Client: The target is a bacterial acylphosphatase: MSSPKSHTSLLLRISGRVQGVGFRYTMRTIANQTGITGWVRNLPDGAVEALIQGDDAALAAMKAWCREGPAFARVDQVQETLRTGEAAHESFAIRG

The starting antibody Fv, numbered sequentially along each chain, is: VH: QVQLLESGAELARPGASVKLSCKASGYTFTSYAIQWVRQRPGQGLEWIGAIYPGDSDTRYSQKFKGKATLTADTSSSTASMQLSSLASEDSAVYYCARELGTLDYWGQGTSVTVSS VL: DIQMTQSPSSLSASLGGKVTITCKANQDIYGLVAWYQHKPGKGPRLLIYYVNRLHSGISSRFSGSGSGRDYSFSISNLEPEDAATYYCLQTLKLPITFGGGTKLEIK

This is the structural model for those sequences.
Amino acid sequence: MSSPKSHTSLLLRISGRVQGVGFRYTMRTIANQTGITGWVRNLPDGAVEALIQGDDAALAAMKAWCREGPAFARVDQVQETLRTGEAAHESFAIRG
Amino acid sequence: QVQLLESGAELARPGASVKLSCKASGYTFTSYAIQWVRQRPGQGLEWIGAIYPGDSDTRYSQKFKGKATLTADTSSSTASMQLSSLASEDSAVYYCARELGTLDYWGQGTSVTVSS
Amino acid sequence: DIQMTQSPSSLSASLGGKVTITCKANQDIYGLVAWYQHKPGKGPRLLIYYVNRLHSGISSRFSGSGSGRDYSFSISNLEPEDAATYYCLQTLKLPITFGGGTKLEIK
Repeated sequence: MSSPKSHTSLLLRISGRVQGVGFRYTMRTIANQTGITGWVRNLPDGAVEALIQGDDAALAAMKAWCREGPAFARVDQVQETLRTGEAAHESFAIRG
Repeated sequence: QVQLLESGAELARPGASVKLSCKASGYTFTSYAIQWVRQRPGQGLEWIGAIYPGDSDTRYSQKFKGKATLTADTSSSTASMQLSSLASEDSAVYYCARELGTLDYWGQGTSVTVSS
Repeated sequence: DIQMTQSPSSLSASLGGKVTITCKANQDIYGLVAWYQHKPGKGPRLLIYYVNRLHSGISSRFSGSGSGRDYSFSISNLEPEDAATYYCLQTLKLPITFGGGTKLEIK
């Protein structure tokens, strides 16, 4: 089910000291303030994975923040993958 | 049950150094950053810096580089801040706080008084 | 550095009343704001974080709201124990910065 309006979906994989530092909750807070939808989760290998959907300005702001993370995270790498055909999400959810 | 217990008050002469301690309990010490904040008399709160005890990663406010040195001892669950070359403007209450997204638990504060 | 302008600097209110304190950032902080209570001789106590989330054990008499650069914090049904100085804090960027504080007196 595709969005009736065009939207960009990005899958982010964020590595470093990024779990246990408030990453997912901070990301949800920023998403809610900027209109980004999607989800975020912890991965078993210590990374954080997120799907983010929104307009170009909101996505750019979220990506810029992810390179730094919460003030005391250490972000080593942010990998992004364009996702096509993703259904539109209506909120931003923490999935684990 | 999270507690941060700070060391006792310090009285120092100008030019001296002091080492303040912050003993953590009730949580896994190596999994959270410890922040340091000061409040000068009649002033607001100022961030000094932070240390992540798990890997000794440190961050400093530009104002406090060269003034403050942050360390952590994981065997005693204690974070420490050394303040060097003390001057009267360093007289303040110094707090440690645990960080998870924000500063969620704070110590009671250590008073440092620098007088000639 | 992100500046947090907190108002008012002091206020006085009656038991059972309601007060509201504001913080304005000099840039968008995306809801990365927290509110603290500070009493003499004690460390600050976290009340509200991420705009409107109550910290564990904090009364629902405390509340927060806001977006962008403009954030508010309220205490309803004032009690004598609410006499304190209150601070906002932003955690978007280092250095972490605080509002100037609001001294609340209960008359």

Consultant: All structures and binding outcomes here are computed, and none has been checked by experiment.

Client: What does LC Y30->N do?

Consultant: It is predicted to impair binding. The tyrosine in CDR-L1 rests against target I30 and T34, whereas asparagine only grazes the area, probably too small and polar to cover it.

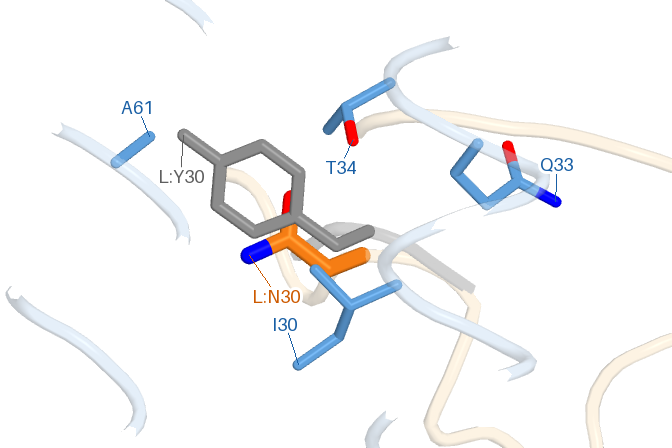
LC Y30->N near target I30, Q33 and T34, with the old side chain gray, the new one orange and target residues blue. Here and below, any dashes link polar atoms that lie close in one sampled model; the text counts only contacts that most of the models share.

Client: And LC Y50->F, in CDR-L2?

Consultant: The predicted effect is strongly negative. Tyrosine lies against target Y25, T26 and T29 and hydrogen-bonds to T26. Phenylalanine yields no reliable docking arrangement, which suggests the missing hydroxyl matters.

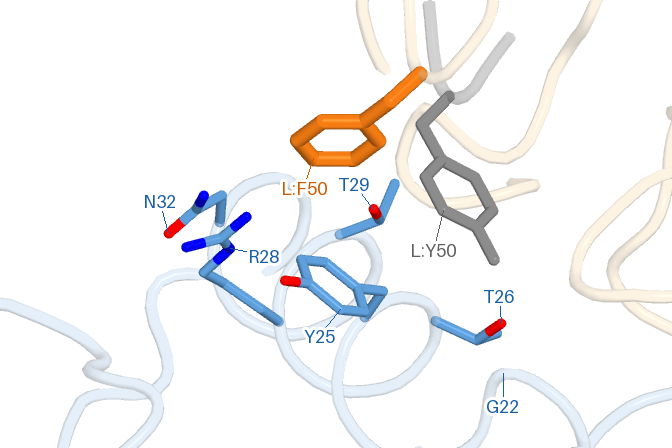
LC Y50->F overlaid on the earlier pose, beside target Y25, T26 and T29.

Client: What about neighboring LC V51->I?

Consultant: Predicted binding is essentially unchanged. Valine only brushes target Q33, and isoleucine makes no consistent contact, so little seems at stake.

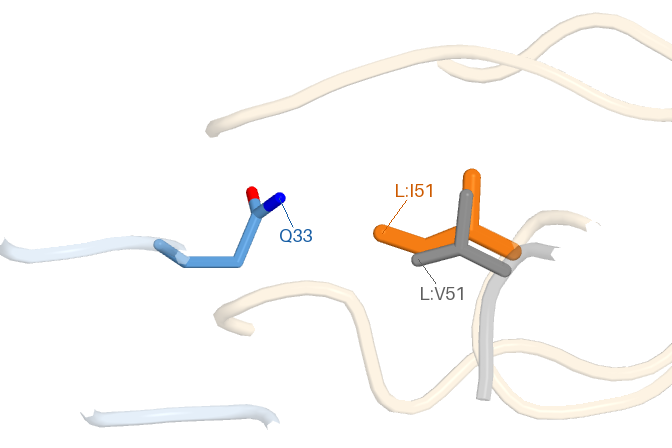
LC V51->I beside target Q33.

Client: Suppose a candidate combines HC G101->S, LC G31->L and LC Y50->G.

Consultant: Expect a much weaker binder, with no dependable pose. The original glycines lightly touch the target, HC G101 at V21 and LC G31 at T29 and Q33. Losing the tyrosine could suffice as an explanation, but the mutations aren't separated.

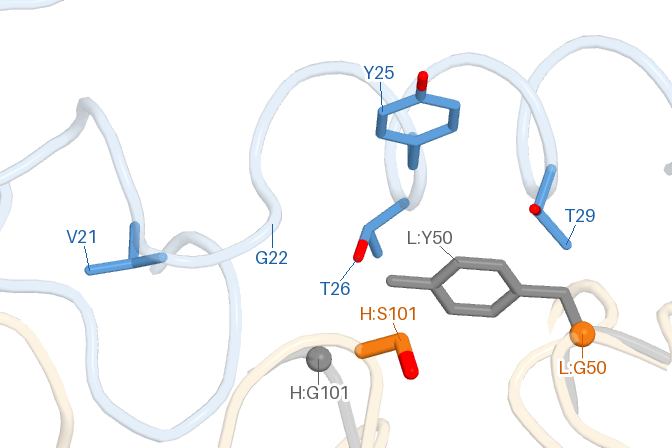
LC Y50->G and HC G101->S overlaid on the earlier pose, near target V21, Y25 and T26.

Client: How does LC L32->G fare?

Consultant: It is expected to be a weaker binder. This CDR-L1 leucine covers T26, T29 and I30 on the target helix, and glycine has no side chain to replace that packing.

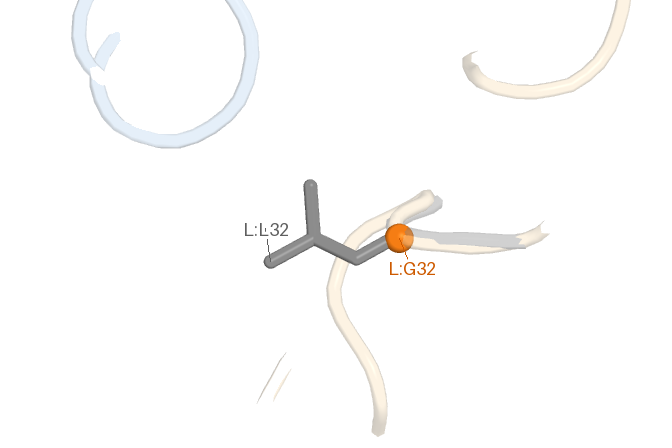
LC L32->G, with the old binder overlaid on the new pose and no target residue close enough to draw.

Client: What happens with HC Y52->Q, in CDR-H2?

Consultant: It is predicted to impair binding severely. Tyrosine lies against target R17, while glutamine meets target F72 in a different pose. An aromatic face suits arginine's flat, charged end and may help hold the orientation.

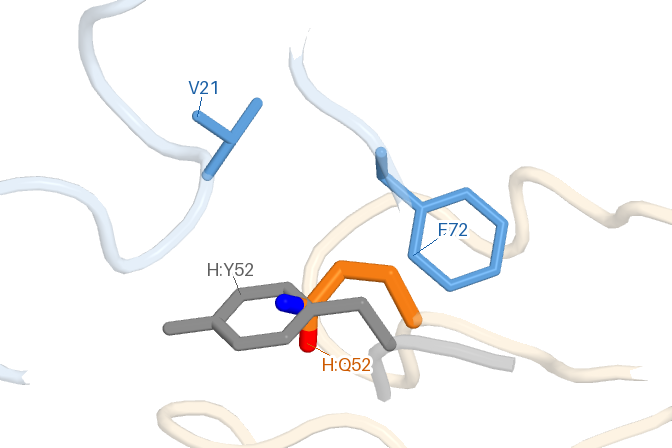
HC Y52->Q near target V21 and F72, with the old binder overlaid on the new pose.

Client: And HC Y52->R with LC Y50->F and LC R53->K?

Consultant: The predicted effect is heavily negative, and no credible pose emerges. Arginine could repel target R17, and lysine keeps a positive charge where LC R53 neighbors target R28. Neither can be blamed separately, since LC Y50->F is very damaging alone.

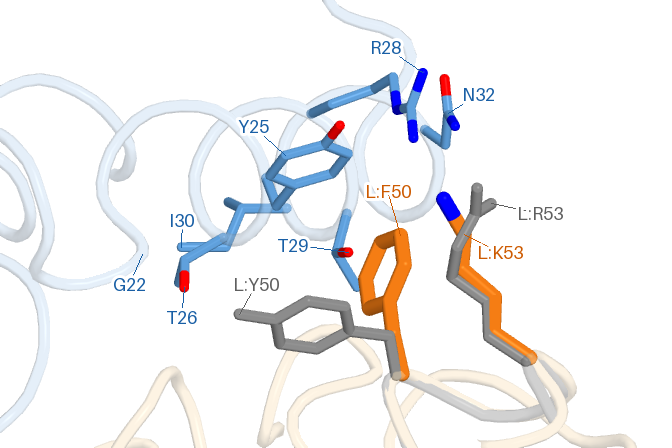
LC Y50->F and LC R53->K overlaid on the earlier pose, near target Y25, T26 and R28.

Client: What of HC D55->Y, LC T91->V and LC I96->L?

Consultant: Together they are predicted to impair binding. The pose changes, and HC position 55 trades salt bridges with target R17 and R74 for packing against G20 and V21. In CDR-L3, position 96 leaves target F72, and position 91 shifts its light touch from target A71 to W65. Individual contributions are unclear.

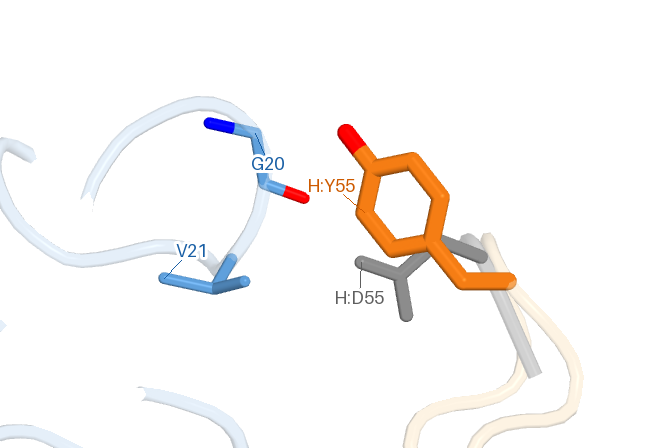
HC D55->Y near target G20 and V21, with the old binder overlaid on the new pose.

Client: How about LC Y50->I?

Consultant: This candidate is expected to be a far weaker binder, with no trustworthy pose. Hydrophobic bulk apparently cannot replace tyrosine's ring and hydrogen bond against the target helix.

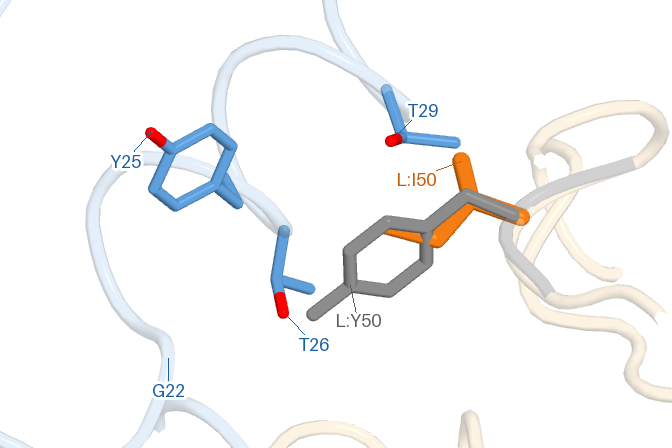
LC Y50->I overlaid on the earlier pose, beside target Y25, T26 and T29.

Client: And LC L92->N, in CDR-L3?

Consultant: It is predicted to improve binding and becomes the running best. Leucine only grazes target W65, whereas asparagine's backbone hydrogen-bonds to that of target A71. Elsewhere, HC L103 gains packing on target F72, LC Y30 reaches target T26, and LC D28 hydrogen-bonds to target Q33. The benefit may come from the interface settling differently.

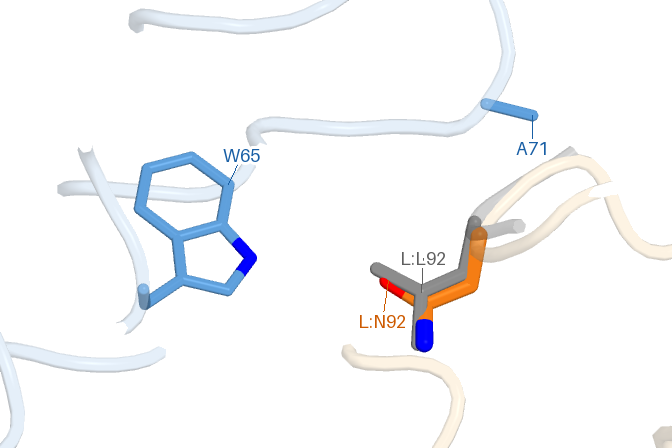
LC L92->N near target W65 and A71, with the old binder overlaid on the new pose.

Client: On that background, what do HC E99->R, LC G31->P and LC L32->M do?

Consultant: Their predicted effect is sharply negative, leaving no reliable pose. In the running best, HC E99 lies against target F72, LC G31 brushes target Y25, and LC L32 covers target Y25 and T26. Charge reversal, a stiffened loop or altered packing could each contribute.

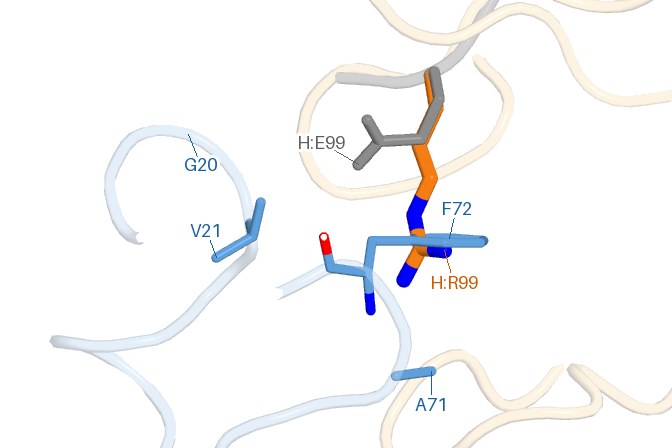
HC E99->R overlaid on the earlier pose, near target V21, A71 and F72.

Client: What about HC G101->S with LC I96->V?

Consultant: The pair gives an expected stronger binder, the new running best. In CDR-H3, serine keeps glycine's backbone hydrogen bond to target G20, and valine still sits against target F72. These unchanged contacts don't explain the gain.

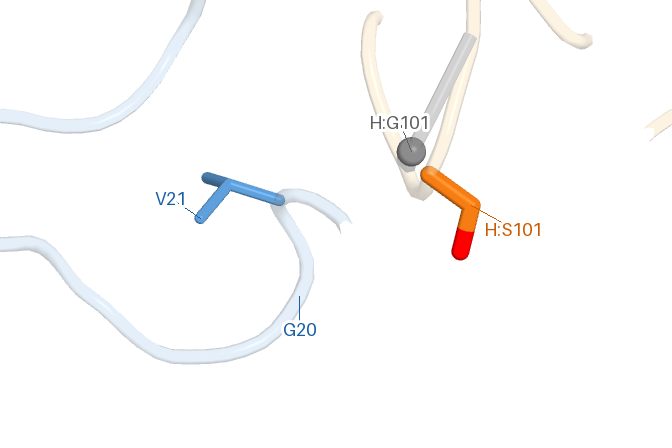
HC G101->S beside target G20 and V21.

Client: Then HC A33->G, HC L100->N and HC L103->I?

Consultant: The predicted effect is positive, so all three join the running best. HC position 33 still has no lasting contact, 100 still brushes target G20, and 103 stays against target F72. Isoleucine may fit that ring better, but no mutation is isolated.

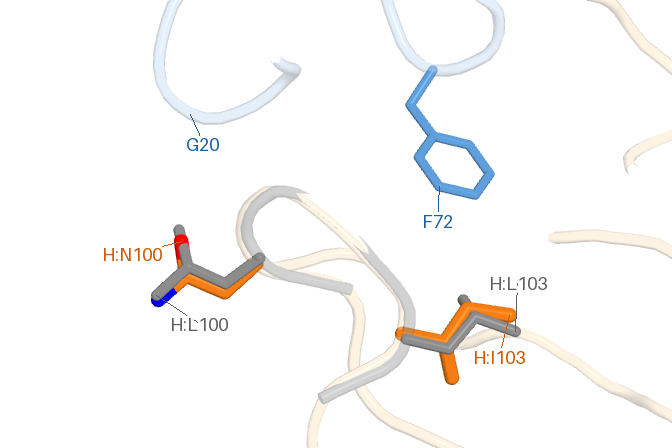
HC L103->I and HC L100->N near target F72 and G20.

Client: What does HC D55->T change?

Consultant: The predicted effect is neutral, so the running best stands. Threonine gives up the salt bridges to target R17 and R74, but HC D57 gains one with R74, which may compensate.

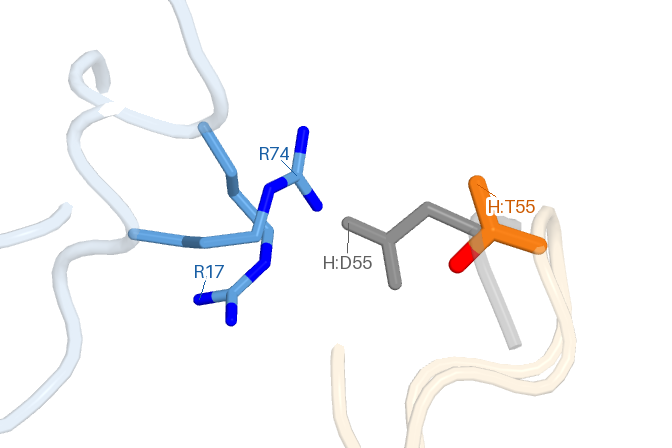
HC D55->T near target R17 and R74.

Client: And LC I29->V with LC V96->Y?

Consultant: They are predicted to impair binding greatly. LC position 29 makes no stable contact either way, while tyrosine only skims target A71 and F72. HC A50 and Y52 now meet F72, but HC I103 loses it, LC Y30 loses target T26, and LC T91 loses its backbone bond to A71. The large ring plausibly crowds the site.

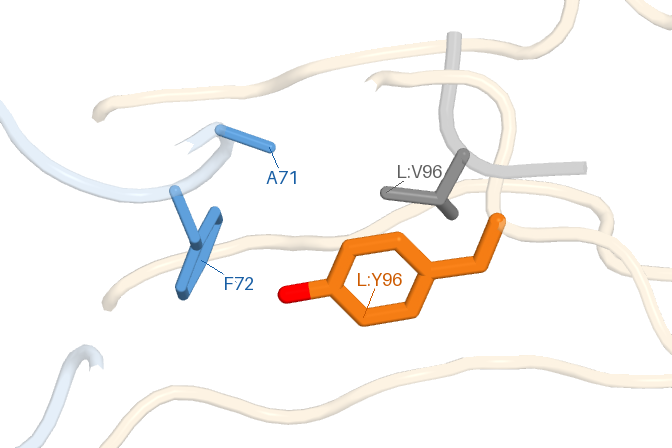
LC V96->Y beside target A71 and F72.

Client: How does HC N100->Y compare?

Consultant: Binding is predicted to stay about level, so asparagine remains. Tyrosine presses more fully against target G20, but the extra contact brings no evident benefit.

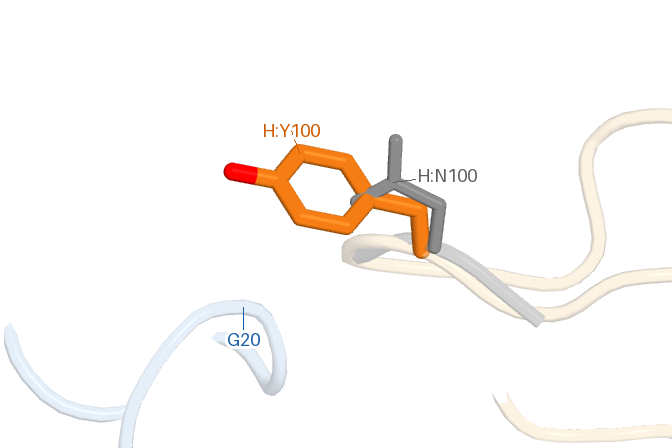
HC N100->Y beside target G20.

Client: What about HC Y32->F, LC I29->V and LC V51->P?

Consultant: No real change in binding is predicted, and none is kept. The first two positions have no persistent contact, and proline brushes target Y25 as valine does. LC Y50 loses a backbone bond to Y25, while HC D57 gains packing on target R17. Tolerance of LC I29->V here points toward LC V96->Y as the earlier problem.

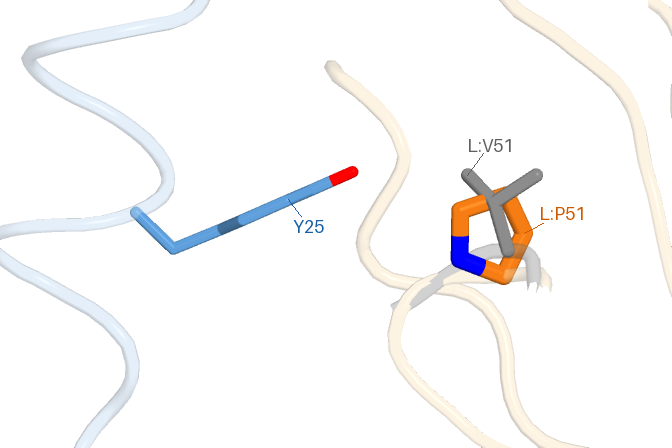
LC V51->P beside target Y25.

Client: And HC Y52->L?

Consultant: Expect a weaker binder. Leucine still lies against target R17, but HC D55 and D57 lose their salt bridges to it. New bridges, from HC E99 to R17 and HC D57 to target R74, apparently don't make up the loss. Tyrosine may position R17 for its acidic partners.

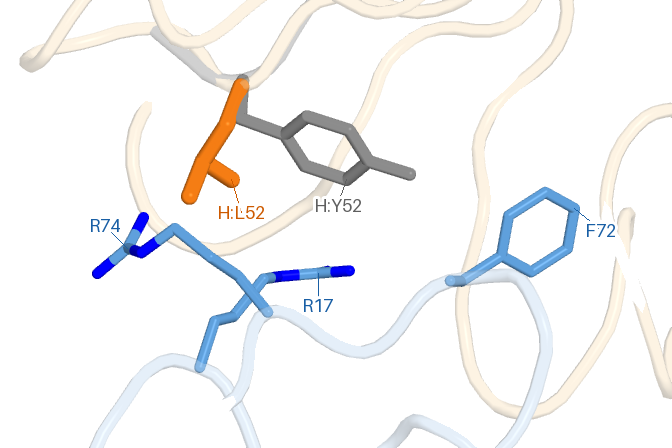
HC Y52->L near target R17, F72 and R74.

Client: Which design comes out best overall?

Consultant: The one carrying HC A33->G, L100->N, G101->S and L103->I with LC L92->N and I96->V. It has a confidently modelled interface and is predicted to bind far more strongly than the start: VH: QVQLLESGAELARPGASVKLSCKASGYTFTSYGIQWVRQRPGQGLEWIGAIYPGDSDTRYSQKFKGKATLTADTSSSTASMQLSSLASEDSAVYYCARENSTIDYWGQGTSVTVSS VL: DIQMTQSPSSLSASLGGKVTITCKANQDIYGLVAWYQHKPGKGPRLLIYYVNRLHSGISSRFSGSGSGRDYSFSISNLEPEDAATYYCLQTNKLPVTFGGGTKLEIK

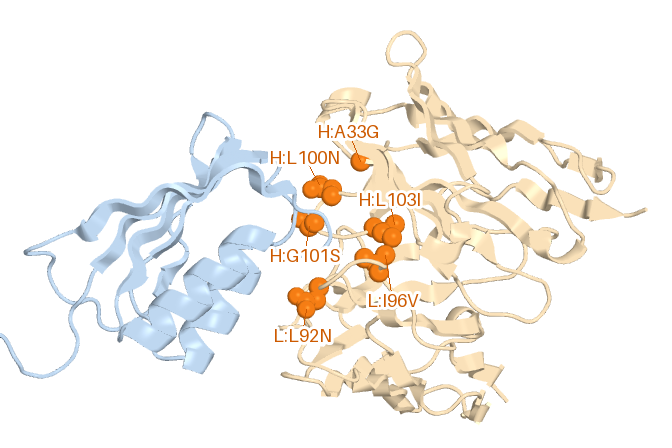
The final complex, with the target pale blue, the binder pale orange and side chains differing from the start as orange spheres.

Client: So what does this target want from a binder?

Consultant: Along the target helix around Y25 to Q33, the predictions favor tyrosine at LC 50, hydroxyl included, and substantial packing side chains such as LC Y30 and L32. Around target F72, they favor compact hydrophobic residues like LC V96 and HC I103, alongside HC Q35 and E99. Backbone hydrogen bonds complete that region, from LC T91 and N92 to target A71 and from HC S101 to target G20. At target R17 and R74, they favor HC Y52 with acidic neighbors, though HC D55 is replaceable by threonine with D57 present.

They disfavor replacing LC Y50 or HC Y52, shrinking LC Y30 or L32 and, probably, putting a bulky ring at LC 96. The substitutions at LC 51, and extra bulk at HC 100, bring no predicted gain.